Researcher: How does a nanobody grip a surface where acidic side chains sit beside greasy ones, and burying a charge without a partner is costly? The target is a response regulatory domain-containing protein from Spirosoma.

Target sequence: MKSDNKWVALLDEDQDDFMILQQGINTWAPNLELHWFKSFTQFEQLLQTDMNLPSSIVLNGISPTGSEIDWIKRFKLDSRLAKIPIIILTEEYWEAQNQLYRAAGVFDYQPKPVSQSDLKHFIGRISDSITI

Starting nanobody, numbered sequentially: QVQLVESGGGLVQAGGSLRLSCAASGSISNVLAKGWYRQAPGKQRELVATIFKKGRLLYADSVKGRFTISRDNAKNTVYLQMNSLKPEDTAVYYCRHDIGRSGVIVDYWGQGTQVTVSS

The two are predicted to dock like this:
């Protein structure tokens, strides 16, 4: 069923990341839909349809270099897509990586949650990205 | 078609330990998450700990550092080791499994096991 609810794209190969975020959205942002994409290519193929654009993108960040940064920059140069906030979800937080992602136009850079309060905080950042 | 049987609950003094077990049987395929929830009298059911299919863990803040979730996939069993127990840990503890079926996730629950921590 096509929904009128705002939706968030998760670009991440990890099924556990999807399950964790789904649990958080169900608990603290139940009006948001989470759609899971395992690759940039899969997500880009969807964007070529008549489907509504996501209100926010969560990207599993591996490194703010190379093809990842090139993808983010191309996304930000497309006037149709540039306003969509991107949040990076990382295995391990490094301030140098935060600076590189922010320079590329990323909205936020957060470590993967390990507790209920971490998860609540992350869902809050998604909500913040959508309302601003 | 999925049955969850908890064991290991009981009465324990503050500072003590208990180990809960949850054995799963029946049509067990595509289990995406296993976990423990608890409900104290007059309170809503709350998450205690979850272990996800690929090994990610999530804990309630009140139990992090004291409780450890683990599993034995060969026995279809999930465990909760509860150390440094406090009276506020008194609750009925429920085992939960989240199973993926044809694009939807179905949750299954055990009947619960009482844990009582006396001061």

Modeller: All structures and outcomes here are computed, and none has been measured. The binder's CDR2 loop, Phe52 to Tyr59, makes most of the contacts. It meets a target helix bearing Asp16, Asp17, Met19 and Ile20, and the target stretch from Lys112 to Gln116.

Researcher: Say whether K53E+K54R raises predicted binding.

Modeller: It does, and this becomes the running best. Both positions keep their backbone hydrogen bonds to the target's Asp16, and Arg54 adds a salt bridge to its Asp14. That may outweigh putting Glu53 near the like-charged Asp16, though neither substitution is isolated.

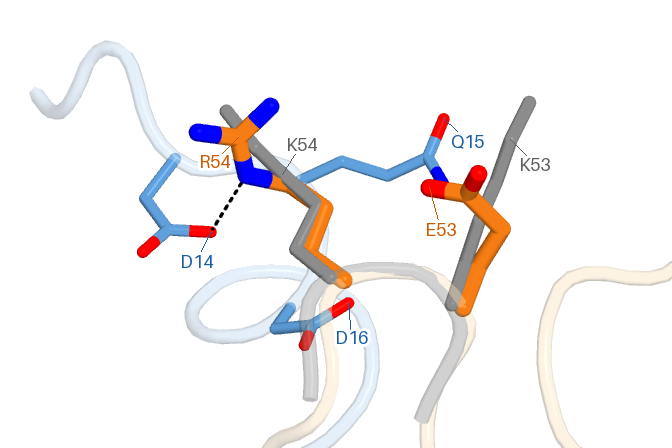
K53E+K54R beside the target's Asp14, Gln15 and Asp16, with old side chains gray, new ones orange and target residues blue. Only one of the repeated predictions is pictured each time, with dashes for its possible hydrogen bonds; a bond that most other predictions lack is treated as absent in the text.

Researcher: Would you expect Y59S to loosen this binder's hold on the target?

Modeller: No, the predicted hold tightens, so Ser59 is carried forward. Tyr59 made a backbone-to-backbone hydrogen bond with the target's Gln116. Serine keeps it and adds another to Val114, while the binder's Leu58 gains contact with the target's Leu119. A smaller side chain may let this segment settle more snugly.

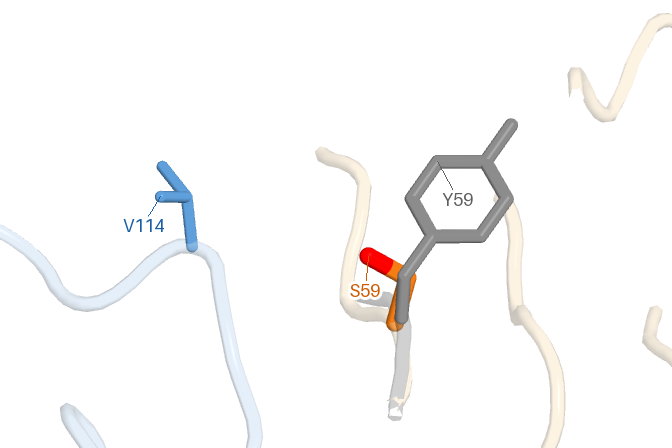
Y59S with the target's Val114.

Researcher: If L57I+S59Y were made, would binding suffer?

Modeller: Yes, it is predicted to suffer. Position 57 only grazes the target's Val114 either way. With tyrosine back, the backbone bond to Val114 goes, the binder's Leu58 trades Leu119 for Ile20, and its Asp61 loses a hydrogen bond to Ser115. This looks like the previous gain undone, though Ile57 may contribute.

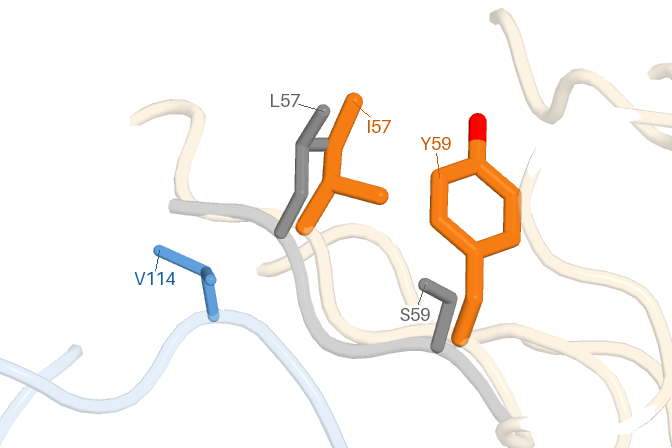
L57I+S59Y with the target's Val114.

Researcher: Does F52V compromise binding relative to the running best?

Modeller: Yes, severely in the prediction, which offers no reliable bound arrangement. Phe52 lies against Asp16, Met19 and Ile20 on the target helix. Valine is also hydrophobic, but probably too short to cover that patch.

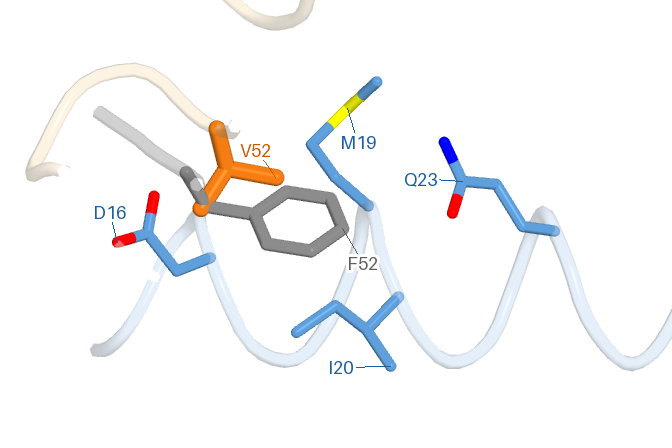
F52V with the target's Asp16, Met19, Ile20 and Gln23.

Researcher: Say whether L32I+S59Y raises binding.

Modeller: It doesn't; predicted binding falls sharply. In CDR1, Ile32 touches the target's Met19 just as leucine did. Tyr59 keeps both backbone bonds this time and the binder's Lys64 reaches Val114, but Leu58 again loses Leu119. These contacts don't explain so large a drop.

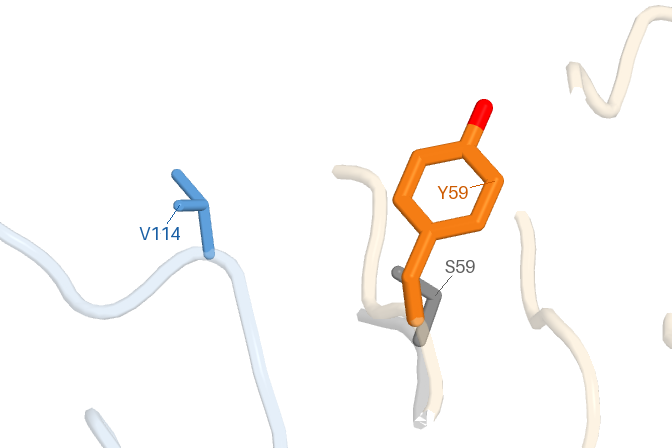
S59Y with the target's Val114.

Researcher: Would you expect F52K+L58Y to loosen the hold?

Modeller: Yes, the modelled hold loosens greatly, and the binder's placement becomes uncertain. Lysine puts a charge where Phe52 covered Met19 and Ile20. Tyrosine brings a bulky ring where Leu58 fitted against the target's Val114, Ser115 and Leu119. Either could be responsible.

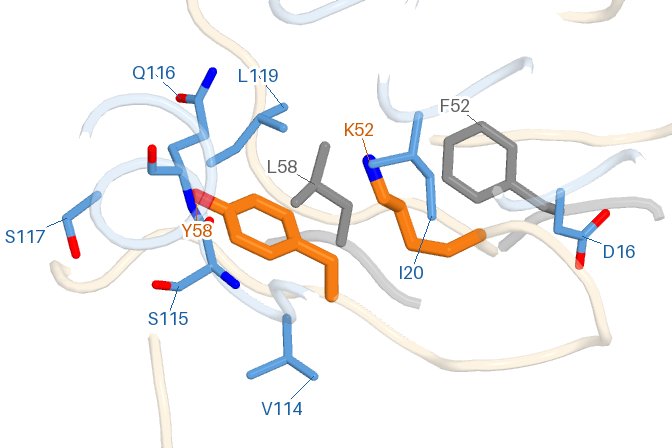
F52K+L58Y laid onto the earlier design's pose, with target residues including Asp16, Ile20, Val114 and Leu119.

Researcher: If G55V were made, would binding suffer?

Modeller: Yes, it is expected to suffer badly. The backbone hydrogen bond to the target's Asp16 survives, so the contacts give no reason. Glycine can adopt backbone angles that valine resists, and this turn may need them.

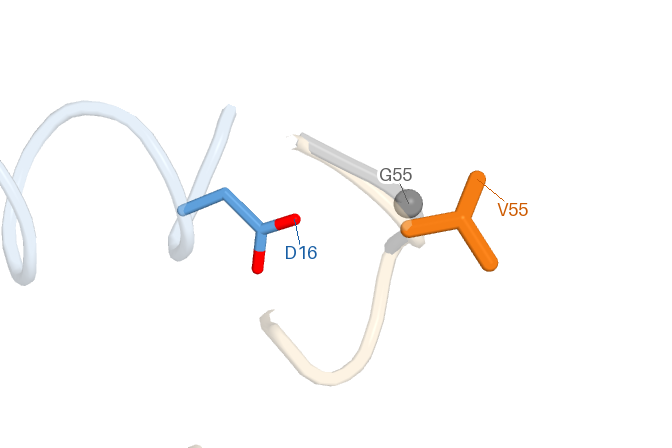
G55V with the target's Asp16.

Researcher: Does R54I compromise binding relative to the running best?

Modeller: Yes, heavily by prediction, with no dependable docked structure. Arg54 rested against the target's Asp16 and bonded to it through the backbone. Isoleucine branches close to the backbone and has no polar tip, which may suit neither the turn nor its acidic surroundings.

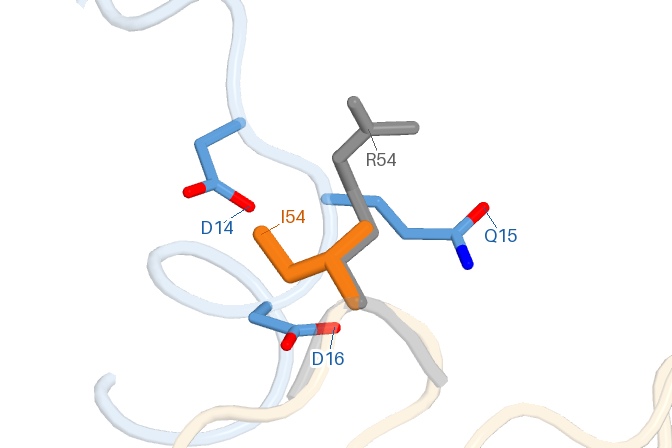
R54I laid onto the earlier design's pose, with the target's Asp14, Gln15 and Asp16.

Researcher: Say whether E53Q+R56Y raises binding.

Modeller: It doesn't; computed binding is far lower. Gln53 removes a like-charge pairing with the target's Asp16, and Tyr56 removes one with Lys112 while keeping arginine's packing. However, the salt bridge from Arg56 to Asp17 disappears, as does the packing of the binder's Leu58 on Leu119 and Asp61 on Ser117. The lost bridge is a plausible cause, though the substitutions came together.

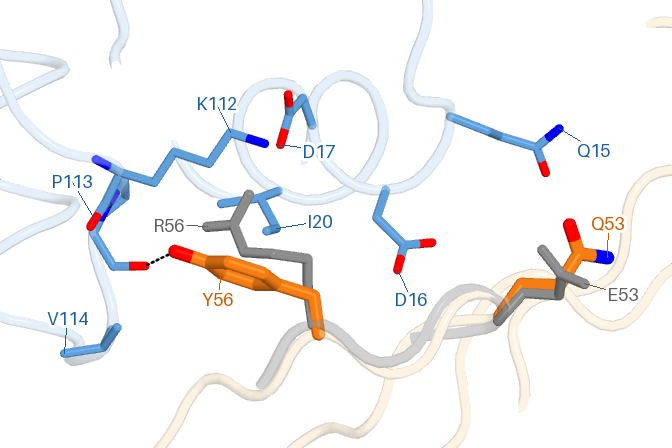
E53Q+R56Y with target residues including Asp16, Asp17, Ile20 and Lys112.

Researcher: Would you expect F52H to loosen the hold?

Modeller: Yes, the predicted hold is much looser. Histidine still touches the target's Asp16 and Ile20 but loses Met19, and the binder's Leu58 loses Leu119. Together with the valine result, this suggests the patch needs both size and hydrophobicity.

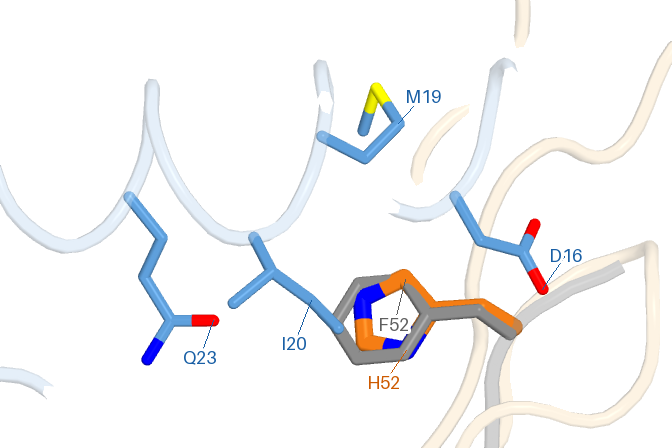
F52H with the target's Asp16, Met19, Ile20 and Gln23.

Researcher: If L58H were made, would binding suffer?

Modeller: Yes, greatly in the model, which finds no convincing complex. A flat, polar ring probably cannot replace leucine's fit against the target's Val114, Ser115 and Leu119. Here position 58 changes alone, so its sensitivity is clear.

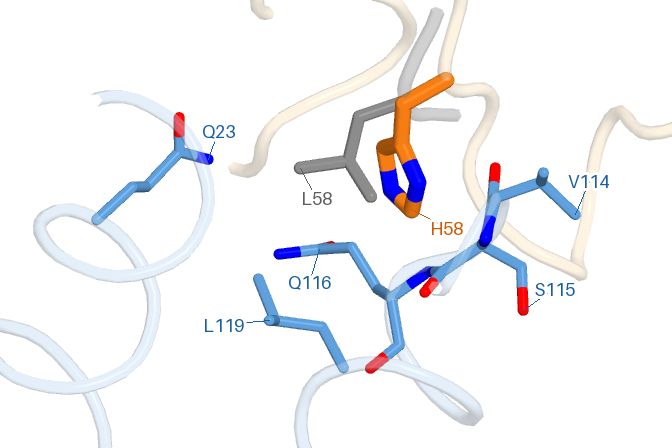
L58H laid onto the earlier design's pose, with target residues including Val114, Ser115 and Leu119.

Researcher: Does R54Y compromise binding relative to the running best?

Modeller: No, it roughly matches it in the prediction, and Arg54 stays. Tyrosine preserves the packing and backbone bond with the target's Asp16 and adds contact with Gln15. The binder's Glu53 also bonds to Gln15 and no longer sits close to Asp16's charge. Positive charge therefore seems dispensable at 54, and isoleucine's trouble may lie in its shape or its lack of a polar group.

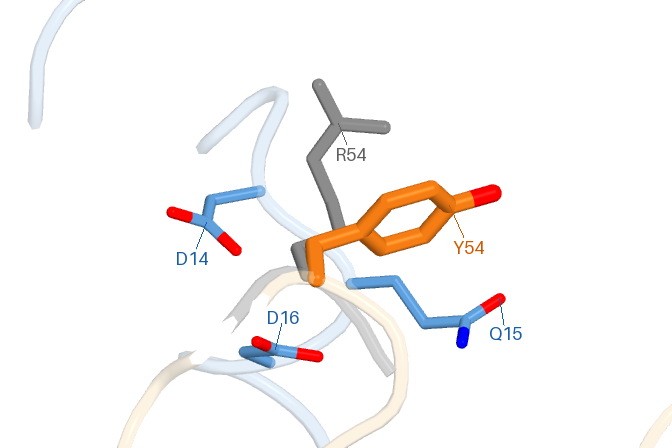
R54Y with the target's Asp14, Gln15 and Asp16.

Researcher: Say whether L57Y+S59L raises binding.

Modeller: It doesn't; predicted binding drops steeply. Tyr57 only brushes the target's Pro113 and Val114, and Leu59 retains both backbone bonds. Once more the binder's Leu58 exchanges Leu119 for Ile20. That loss accompanies every larger residue tried at 59, though Tyr57 may share the blame.

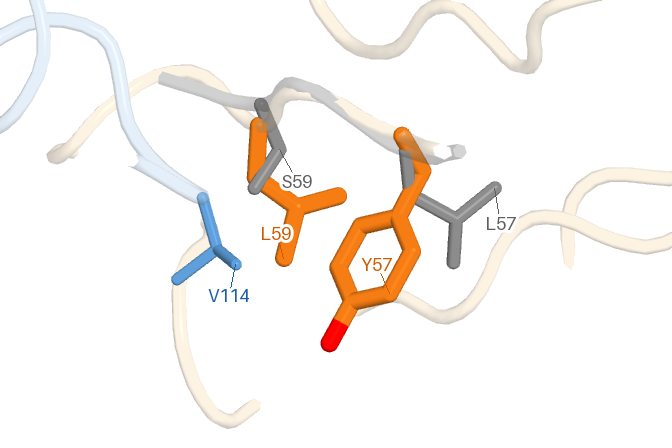
L57Y+S59L with the target's Val114.

Researcher: Would you expect G55R+L57G to loosen the hold?

Modeller: Yes, a far looser hold is predicted, with no trustworthy placement. Arginine might seem suited to nearby acids, but it replaces the glycine in the turn around the target's Asp16. Leu57 made little target contact, yet glycine there could leave the loop floppier. The two effects can't be separated.

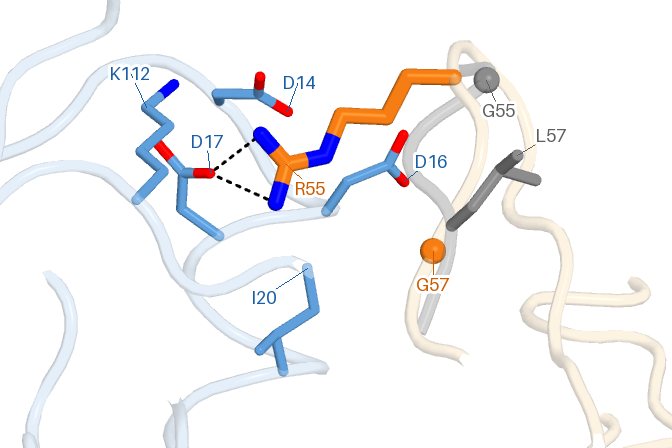
G55R+L57G with target residues including Asp14, Asp16 and Asp17.

Researcher: If R56K+G100D were made, would binding suffer?

Modeller: No, predicted binding actually improves, and both substitutions are kept. Arg56 formed a salt bridge with the target's Asp17, whereas Lys56 pairs with Asp14, Asp17 and Glu91. It gives up the hydrogen bond to Pro113's backbone and the packing on Lys112, whose like charge remains close. The compact ammonium group may fit this acidic cluster better. Position 100, in CDR3, has no lasting target contact before or after, but an indirect contribution remains possible.

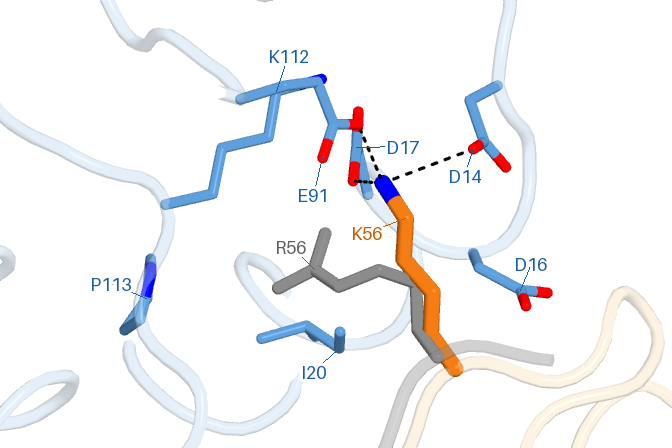
R56K with target residues including Asp14, Asp17, Glu91 and Lys112.

Researcher: Which design is best overall?

Modeller: The one carrying K53E+K54R+Y59S+R56K+G100D. It is predicted to bind far better than the start, with a confidently modelled interface.

Final sequence: QVQLVESGGGLVQAGGSLRLSCAASGSISNVLAKGWYRQAPGKQRELVATIFERGKLLSADSVKGRFTISRDNAKNTVYLQMNSLKPEDTAVYYCRHDIDRSGVIVDYWGQGTQVTVSS

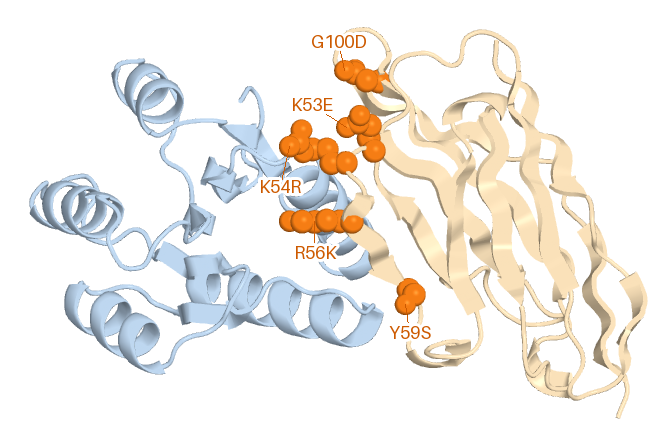
The final complex, with the target pale blue, the binder pale orange and side chains that differ from the start as orange spheres.

Researcher: What does this target want from a binder?

Modeller: The predictions favor a CDR2 turn whose backbone, from 53 to 56, hydrogen-bonds to the target's Asp16. They favor glycine at 55, arginine or tyrosine at 54, and a positive side chain at 56, with lysine reaching the target's Asp14, Asp17 and Glu91.

Around that turn, they favor Phe52 over the target's Met19 and Ile20, Leu58 against Leu119, and a small serine at 59 whose backbone pairs with Gln116. The binder's Leu32 and Ile105 on Met19, Leu47 on Gln116 and Asp61 on Ser117 complete the interface.

They argue against smaller or more polar residues at 52, rings at 58, bulk at 59, branching next to the backbone at 54 or 55, and probably loss of the charge at 56.